Mutating a minibinder against a PaaI family thioesterase

The starting design is a 67-residue minibinder that lays its first strand alongside the N-terminal strand of its target, a PaaI family thioesterase from Pseudomonadota. Every structure and outcome here is a computed prediction, untested at the bench.

Target sequence: MTVRAVDFSLDPDKTGYELAQRWLEQRQPGGFFERLRVEPTEVSTGRMVLRCEIDEGHANLAGLVHGGVTASLIDMGGGGAAMTLIGADETILTSDLAVRYLAPGRLDRGPFIATGHVSHRSGRRMVAQVEVLDAAGTVLAEGSIGVAIRARSAQPGEDKAGDRR

Starting design: GYLTKYFAVIFSNGVTVYLRVVKNLDTGVIRVYPVFNDTFERVSPEDQREVLRLLREVIRPIVDAMQ

Predicted structure:
């Protein structure tokens, strides 16, 4: 039996680019990315590429890939691209998400590839554009994500959990 | 204040353990809050014991790094 640990903490001393590079090195950033079988495959300044392995757990009631998966890939790809541009004292929150579905996602056409890039930055706001393709190169969706840049709290990922031994 | 770190500990038999690791910055006390996925209850008792053994080996360096 083998085991590995994936660190998906928001470390207070790391820039967003450094955190995104750690995710790339681990191949699985943990958390919601793991639940959807999403991993980064490329990280560069203002850009992120994600790969989503598709299985029956992604299905909607019609036997197609649920549109929520595609919307999640747009949020993650755009948010990931924006993450690469923030300092260690900053974090991001999605302020809006727009998705245009162009073709149905098919369960046998995985993996899906989301390519996100920051198209605009002004003040404490960024906009990222994302395109999602299936394994055959069909464009499944286009989207944009609005991102608010916030100060990173003194207790990143703060949890006031009591003792639960 | 608190410092919190998050890990997913992934086992080759399909068990995943989500760790929330919290350091109280005033006292220095570190607490680990594990959550096991449903697979843990479905594997053999032998595999459950091995998961717990390996989990302890994973947690030790995580906690040490936060000291």
């Amino acid at each position: 039996m083998t085991v590995r640990a994936v660190d998906f903490s928001l470390d207070p001393d790391k820039t967003g680019y450094e955190l995104a590079q750690r995710w790339l090195e681990q191949r699985q950033p943990g958390g919601f990315f793991e639940r959807l079988r999403v991993e980064p495959t490329e990280v560069s300044t203002g850009r992120m590429v994600l790969r989503c392995e598709i299985d029956e757990g992604h299905a909607n009631l019609a036997g197609l890939v649920h549109g929520g998966v595609t919307a999640s890939l747009i949020d993650m790809g755009g948010g990931g691209a924006a993450m690469t541009l923030i300092g260690a004292d900053e974090t991001i929150l999605t302020s809006d998400l727009a998705v245009r579905y162009l073709a149905p996602g098919r369960l046998d056409r995985g993996p899906f590839i989301a390519t996100g890039h920051v198209s605009h930055r002004s003040g404490r706001r960024m906009v990222a554009q994302v395109e999602v393709l299936d394994a055959a190169g069909t464009v499944l969706a286009e989207g944009s994500i609005g991102v608010a840049i916030r100060a990173r709290s003194a207790q990143p990922g703060e949890d006031k959990a009591g003792d639960r031994r | 204040g608190y410092l919190t770190k998050y890990f997913a500990v992934i086992f080759s038999n399909g068990v995943t353990v989500y760790l929330r690791v919290v350091k109280n910055l005033d006292t220095g006390v570190i607490r680990v809050y594990p959550v096991f996925n449903d697979t843990f209850e479905r594997v053999s008792p032998e595999d459950q014991r091995e998961v717990l053994r390996l989990l302890r080996e994973v947690i030790r360096p995580i906690v040490d790094a936060m000291q």

Binder residues Y6, A8, I10 and S12 form backbone hydrogen bonds with target F8, V6, R4 and T2, respectively. The binder's second helix covers target M1 and V3, while its second strand reaches target E34. Each mutant is made from, and compared with, the best binder so far, the incumbent.

1. Binder F11, on the first strand, rests against target M1 and V3. What does F11I do to binding? Predicted binding strength decreases, and the mutant cannot be placed reliably. Isoleucine probably covers this hydrophobic patch less well than a broad ring.

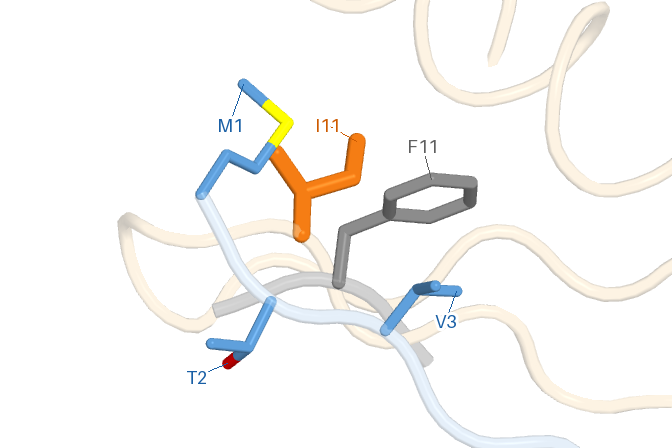
F11I overlaid on the earlier pose near target M1, T2 and V3, with the old side chain gray, the new one orange and target residues blue. Here and below, any dashes link polar atoms that lie close in one sampled model; a bond that most other predictions lack is treated as absent in the text.

2. Binder Y6 pairs with target F8 and hydrogen-bonds to target S9 through its backbone. Is Y6R an upgrade? Yes, a large predicted one, and it becomes the incumbent. Arginine keeps those contacts and adds backbone pairing with S9, which may secure this end of the strand.

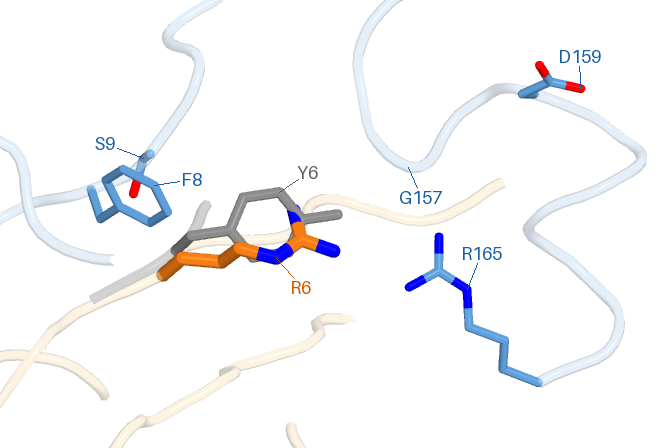
Y6R beside target F8, S9, G157, D159 and R165.

3. Binder K5 touches target S9 and forms a salt bridge with target D11. On the second strand, Y18 touches target G31 and hydrogen-bonds to target E34. What should we expect from K5S/Y18K? Sharply diminished binding, with no dependable pose. Losing either the salt bridge or the tyrosine could be responsible.

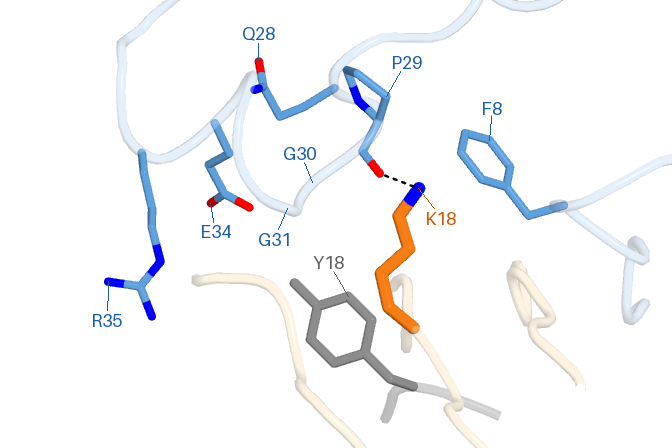
Y18K with target F8, G31, E34 and R35.

4. Does Y18L, which changes only that partner of target G31 and E34, bind less well than the incumbent? Yes, far less well in the prediction. Leucine lies against target F8 and gives up both earlier contacts, suggesting that tyrosine's reach, its hydroxyl or both are useful here.

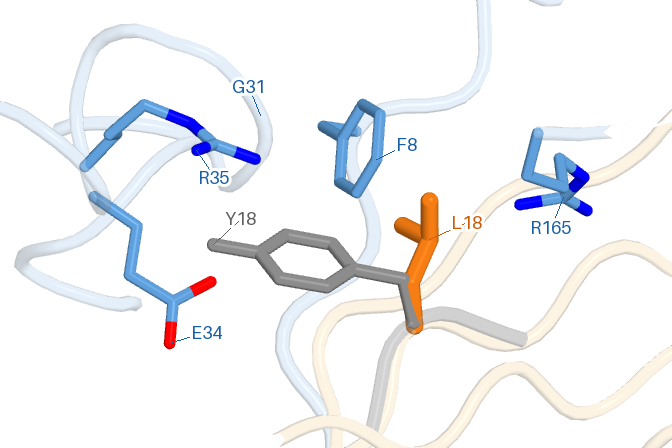
Y18L among target F8, G31, E34 and R35.

5. Binder Y18 meets target G31 and E34, while D47 in the second helix leans on target M1. How does Y18K/D47L affect binding? Computed binding strength falls steeply, and no clear pose emerges. Losing tyrosine may be enough to explain this, so the effect of D47L remains unknown.

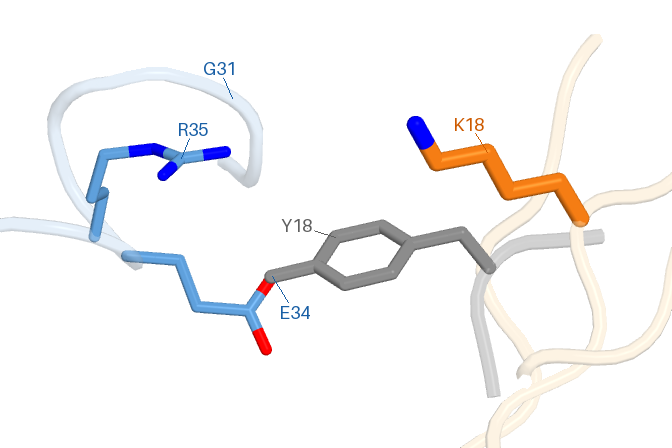
Y18K near target G31, E34 and R35.

6. Binder L3, early in the first strand, has no consistent contact with the target. Is L3T an upgrade? No, it is predicted to be a sideways move, and the incumbent stays. Threonine only grazes target Q155, so little seems to be gained or lost.

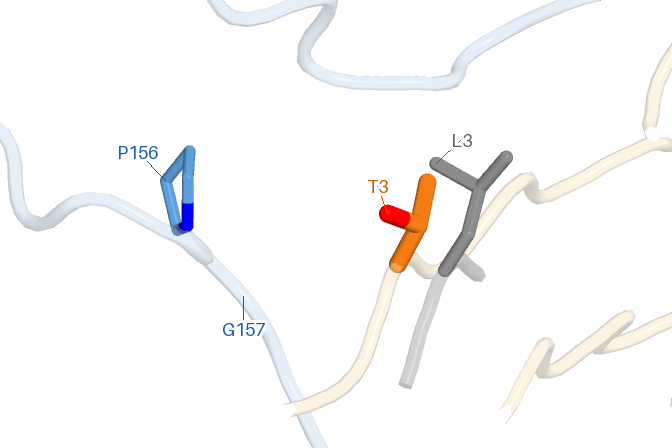
L3T beside target P156 and G157.

7. Y18K/V51P replaces the tyrosine facing target G31 and E34, along with a helix valine touching target M1. What is the expected effect? Much weaker binding, without a trustworthy pose. Proline can disrupt a helix, but its contribution cannot be separated from that of Y18K.

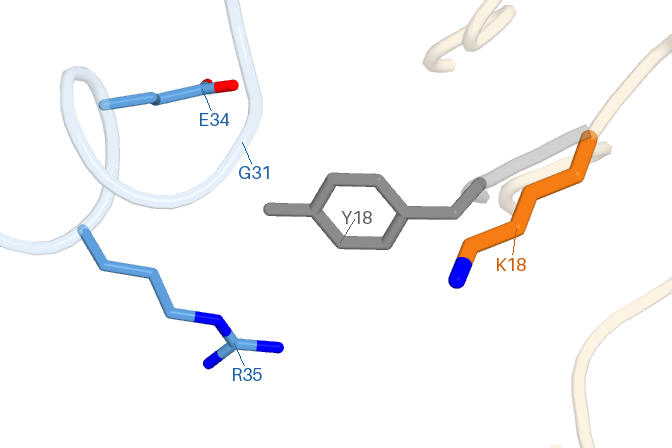
The Y18K mutation of this pair, with target G31, E34 and R35.

8. In the incumbent, T4 has no lasting target contact, and T16 on the second strand touches and hydrogen-bonds to target E34. Does T4I/T16R bind less well? No, it is predicted to bind better, and both mutations join Y6R in the new incumbent. I4 settles against target Q155 and G157, and R16 forms a salt bridge with target E34. Meanwhile, binder Y18 loses its hydrogen bond to E34, and F11 leaves target M1. The added packing, the charge pairing or both could explain the gain.

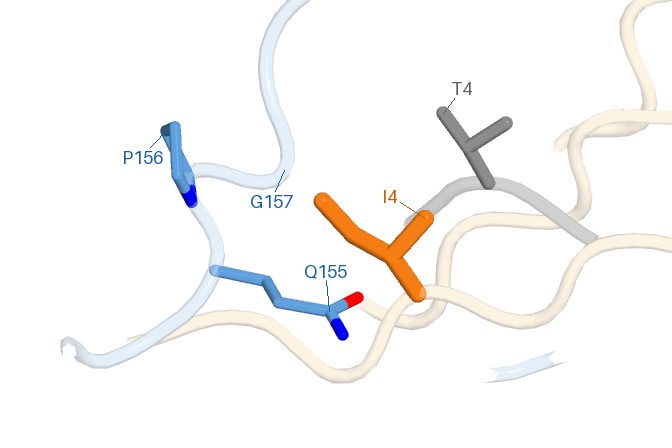
T4I next to target Q155, P156 and G157.

9. Binder L54 presses on target M1 and V3 from the second helix. What is the impact of L54A? Modelled binding strength decreases. Alanine makes no persistent contact and binder D47 loses target M1, although F11 regains it. A methyl group is probably too short to cover this patch.

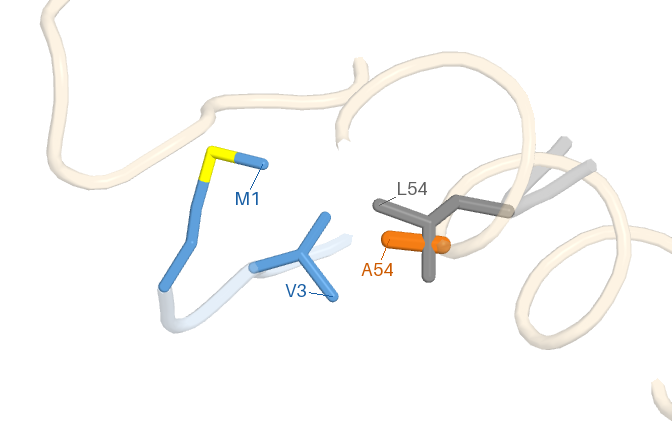
L54A with target M1 and V3.

10. Binder I4 touches target Q155 and G157, and F7 lies over target V6 and D7. Is I4Q/F7I an upgrade? No, it is a predicted downgrade. Glutamine merely brushes target S9, P156 and G157, isoleucine meets target A5 and D7, and binder K5 slips off target S9. Poorer packing at either mutated site may be the cause.

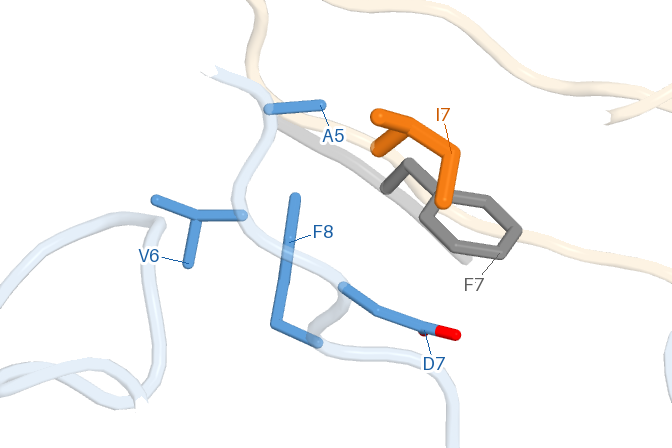
F7I alongside target A5, V6, D7 and F8.

11. Binder R6 pairs with target F8 and S9, while L54 covers target M1 and V3. What effect should R6L/L54F have? It is expected to diminish binding greatly, and its placement is uncertain. Removing arginine may undo the earlier gain, or phenylalanine may crowd the helix contact.

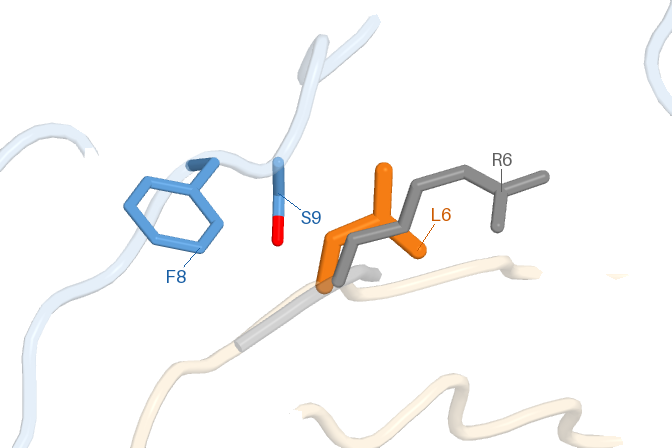
R6L beside target F8 and S9.

12. Binder F7 contacts target V6 and D7, and the loop residue N13 contacts target M1. Does F7L/N13A bind less well? Yes, far less well by computation. Leucine keeps only D7, and alanine scarcely reaches M1. Binder R16 and V58 also lose their packing against target E34 and V3, though F11 regains M1. The interface seems to loosen well beyond the mutations.

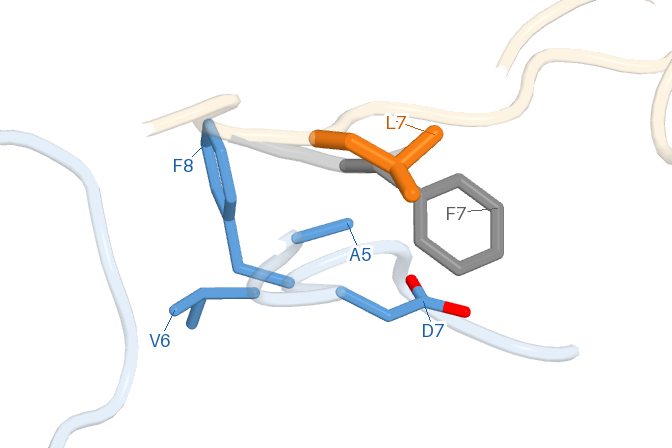
F7L with target A5, V6, D7 and F8.

13. I4T/R6Y restores the starting residues where I4 meets target Q155 and G157 and R6 pairs with target F8 and S9. What happens to binding? Predicted strength drops sharply, with no settled pose. Only T16R remains, so that mutation appears unable to support the interface by itself.

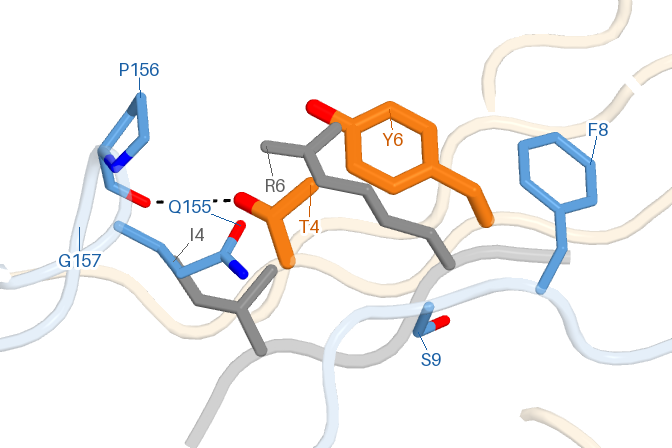
R6Y and I4T with target F8, S9, Q155, P156 and G157.

14. Binder F7 sits on target V6 and D7, whereas R56 in the second helix has no regular target partner. Is F7L/R56Q an upgrade? No, it is a large computed downgrade. Leucine again holds only D7, binder A8 loses its packing with target F8, and Q56 stays clear of the target. F7L is the likelier cause, though it is not tested alone.

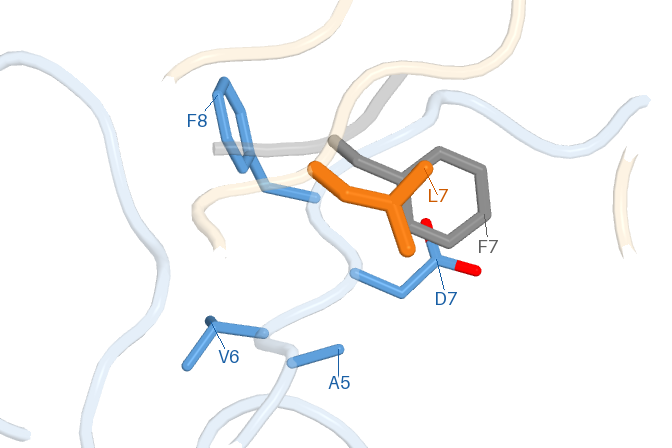
The F7L mutation of this pair, along target A5 through F8.

15. Binder R20 on the second strand skims target A161, and V58 in the second helix touches target V3. What is the expected effect of R20M/V58I? Greatly diminished binding. Methionine finds no stable contact, while isoleucine still meets V3. These small contact changes do not explain so large a loss.

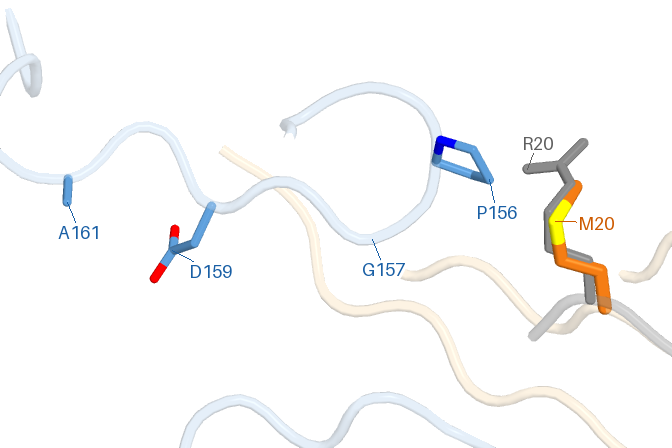
R20M near target P156, G157, D159 and A161.

16. F7V changes only the ring lying over target V6 and D7. Does this mutant bind less well? Yes, it is modelled to bind far less well. Valine touches target A5 instead, and binder K5 loses target S9. Binder F11 and Y18 recover their links to target M1 and E34, apparently too little to replace the ring's coverage of the strand.

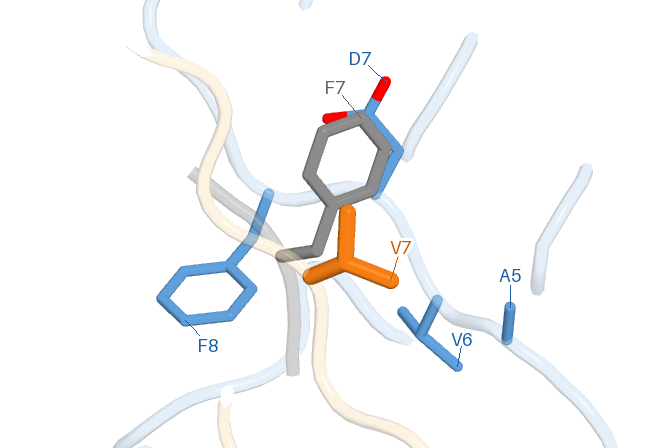
F7V beside target A5, V6, D7 and F8.

17. Binder K5 forms salt bridges with target D7 and D11, touches target S9 and sits near the like charge of target R22. F7 covers target V6 and D7. How does K5R/F7Y change binding? Predicted strength decreases. Yet those contacts persist, R5 adds a hydrogen bond to target S9, and binder F11 and Y18 regain target M1 and E34. The contacts offer no clear explanation.

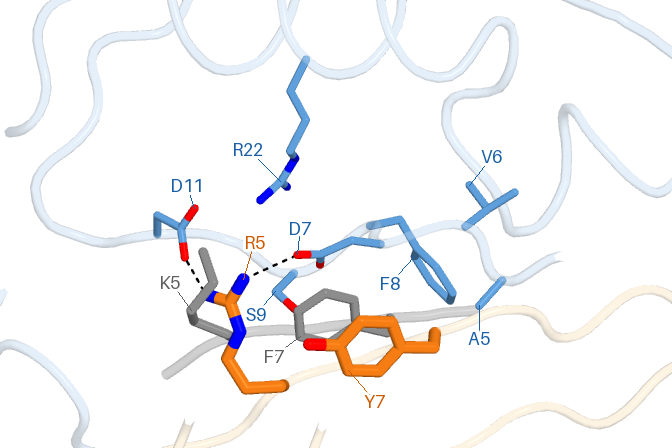
K5R and F7Y with target V6, D7, S9, D11 and R22.

18. Binder I4 rests on target Q155 and G157, while V32 on the third strand makes no sustained target contact. Is I4L/V32I an upgrade? No, the prediction is a sideways move, and neither mutation is kept. Leucine retains G157, I32 stays off the target, and binder F11 regains target M1. Position 4 seems to tolerate a similar hydrophobic side chain.

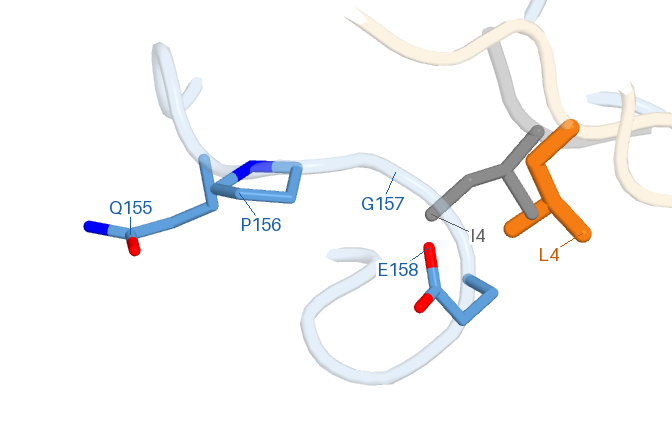
I4L near target Q155, P156, G157 and E158.

19. In the incumbent, F11 touches target V3. What should we expect from F11L? Much weaker predicted binding. Leucine still reaches V3, but binder L3 and S12 lose their packing against target P12 and T2. Together with F11I, this suggests that the ring helps seat the strand in a way these aliphatic side chains cannot.

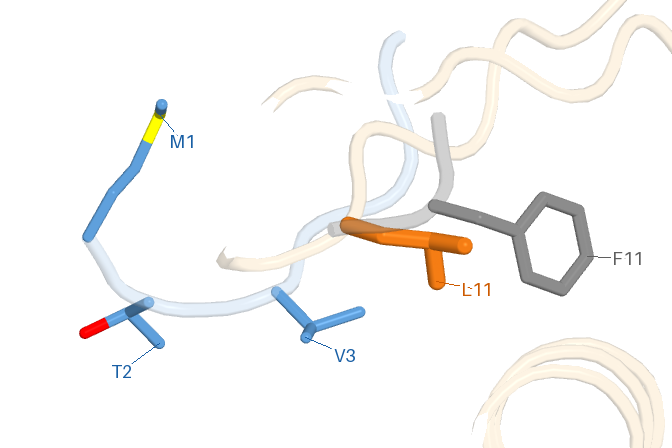
F11L with target M1, T2 and V3.

The best design overall is mutant 8, carrying T4I/Y6R/T16R. It is predicted to bind far better than the start, with a confidently modelled interface.

Final design: GYLIKRFAVIFSNGVRVYLRVVKNLDTGVIRVYPVFNDTFERVSPEDQREVLRLLREVIRPIVDAMQ

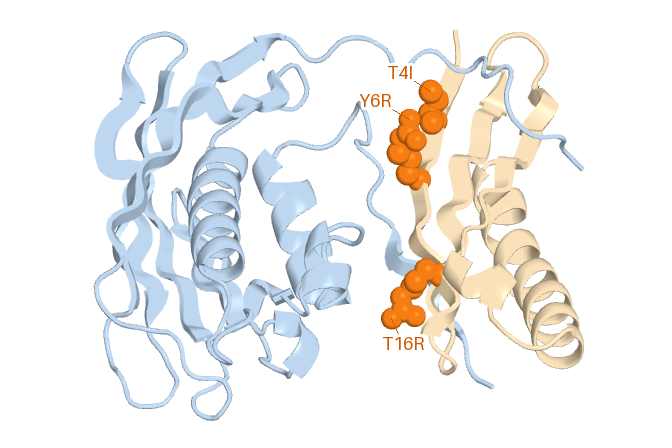
The final complex, with the target pale blue, the binder pale orange and the T4I, Y6R and T16R side chains as orange spheres.

The predictions favor a binder that pairs with the target's N-terminal stretch, from T2 to S9, through the backbone of binder positions 6, 8, 10 and 12. Arginine at 6 is the one gain traced to a single mutation. Phenylalanine is preferred at 7, over target V6 and D7, and at 11, against target V3. The binder's second helix covers target M1 and V3, where leucine at 54 does better than alanine.

Around that core, the predictions favor tyrosine at binder position 18, and isoleucine or leucine at 4 combined with arginine at 16 facing target E34, though the gain cannot be split between 4 and 16. Lysine at 5 complements target D7 and D11, but is never varied alone. The clearest things to avoid are trimming binder L54 to alanine and trading the rings at binder positions 7, 11 and 18 for aliphatic side chains.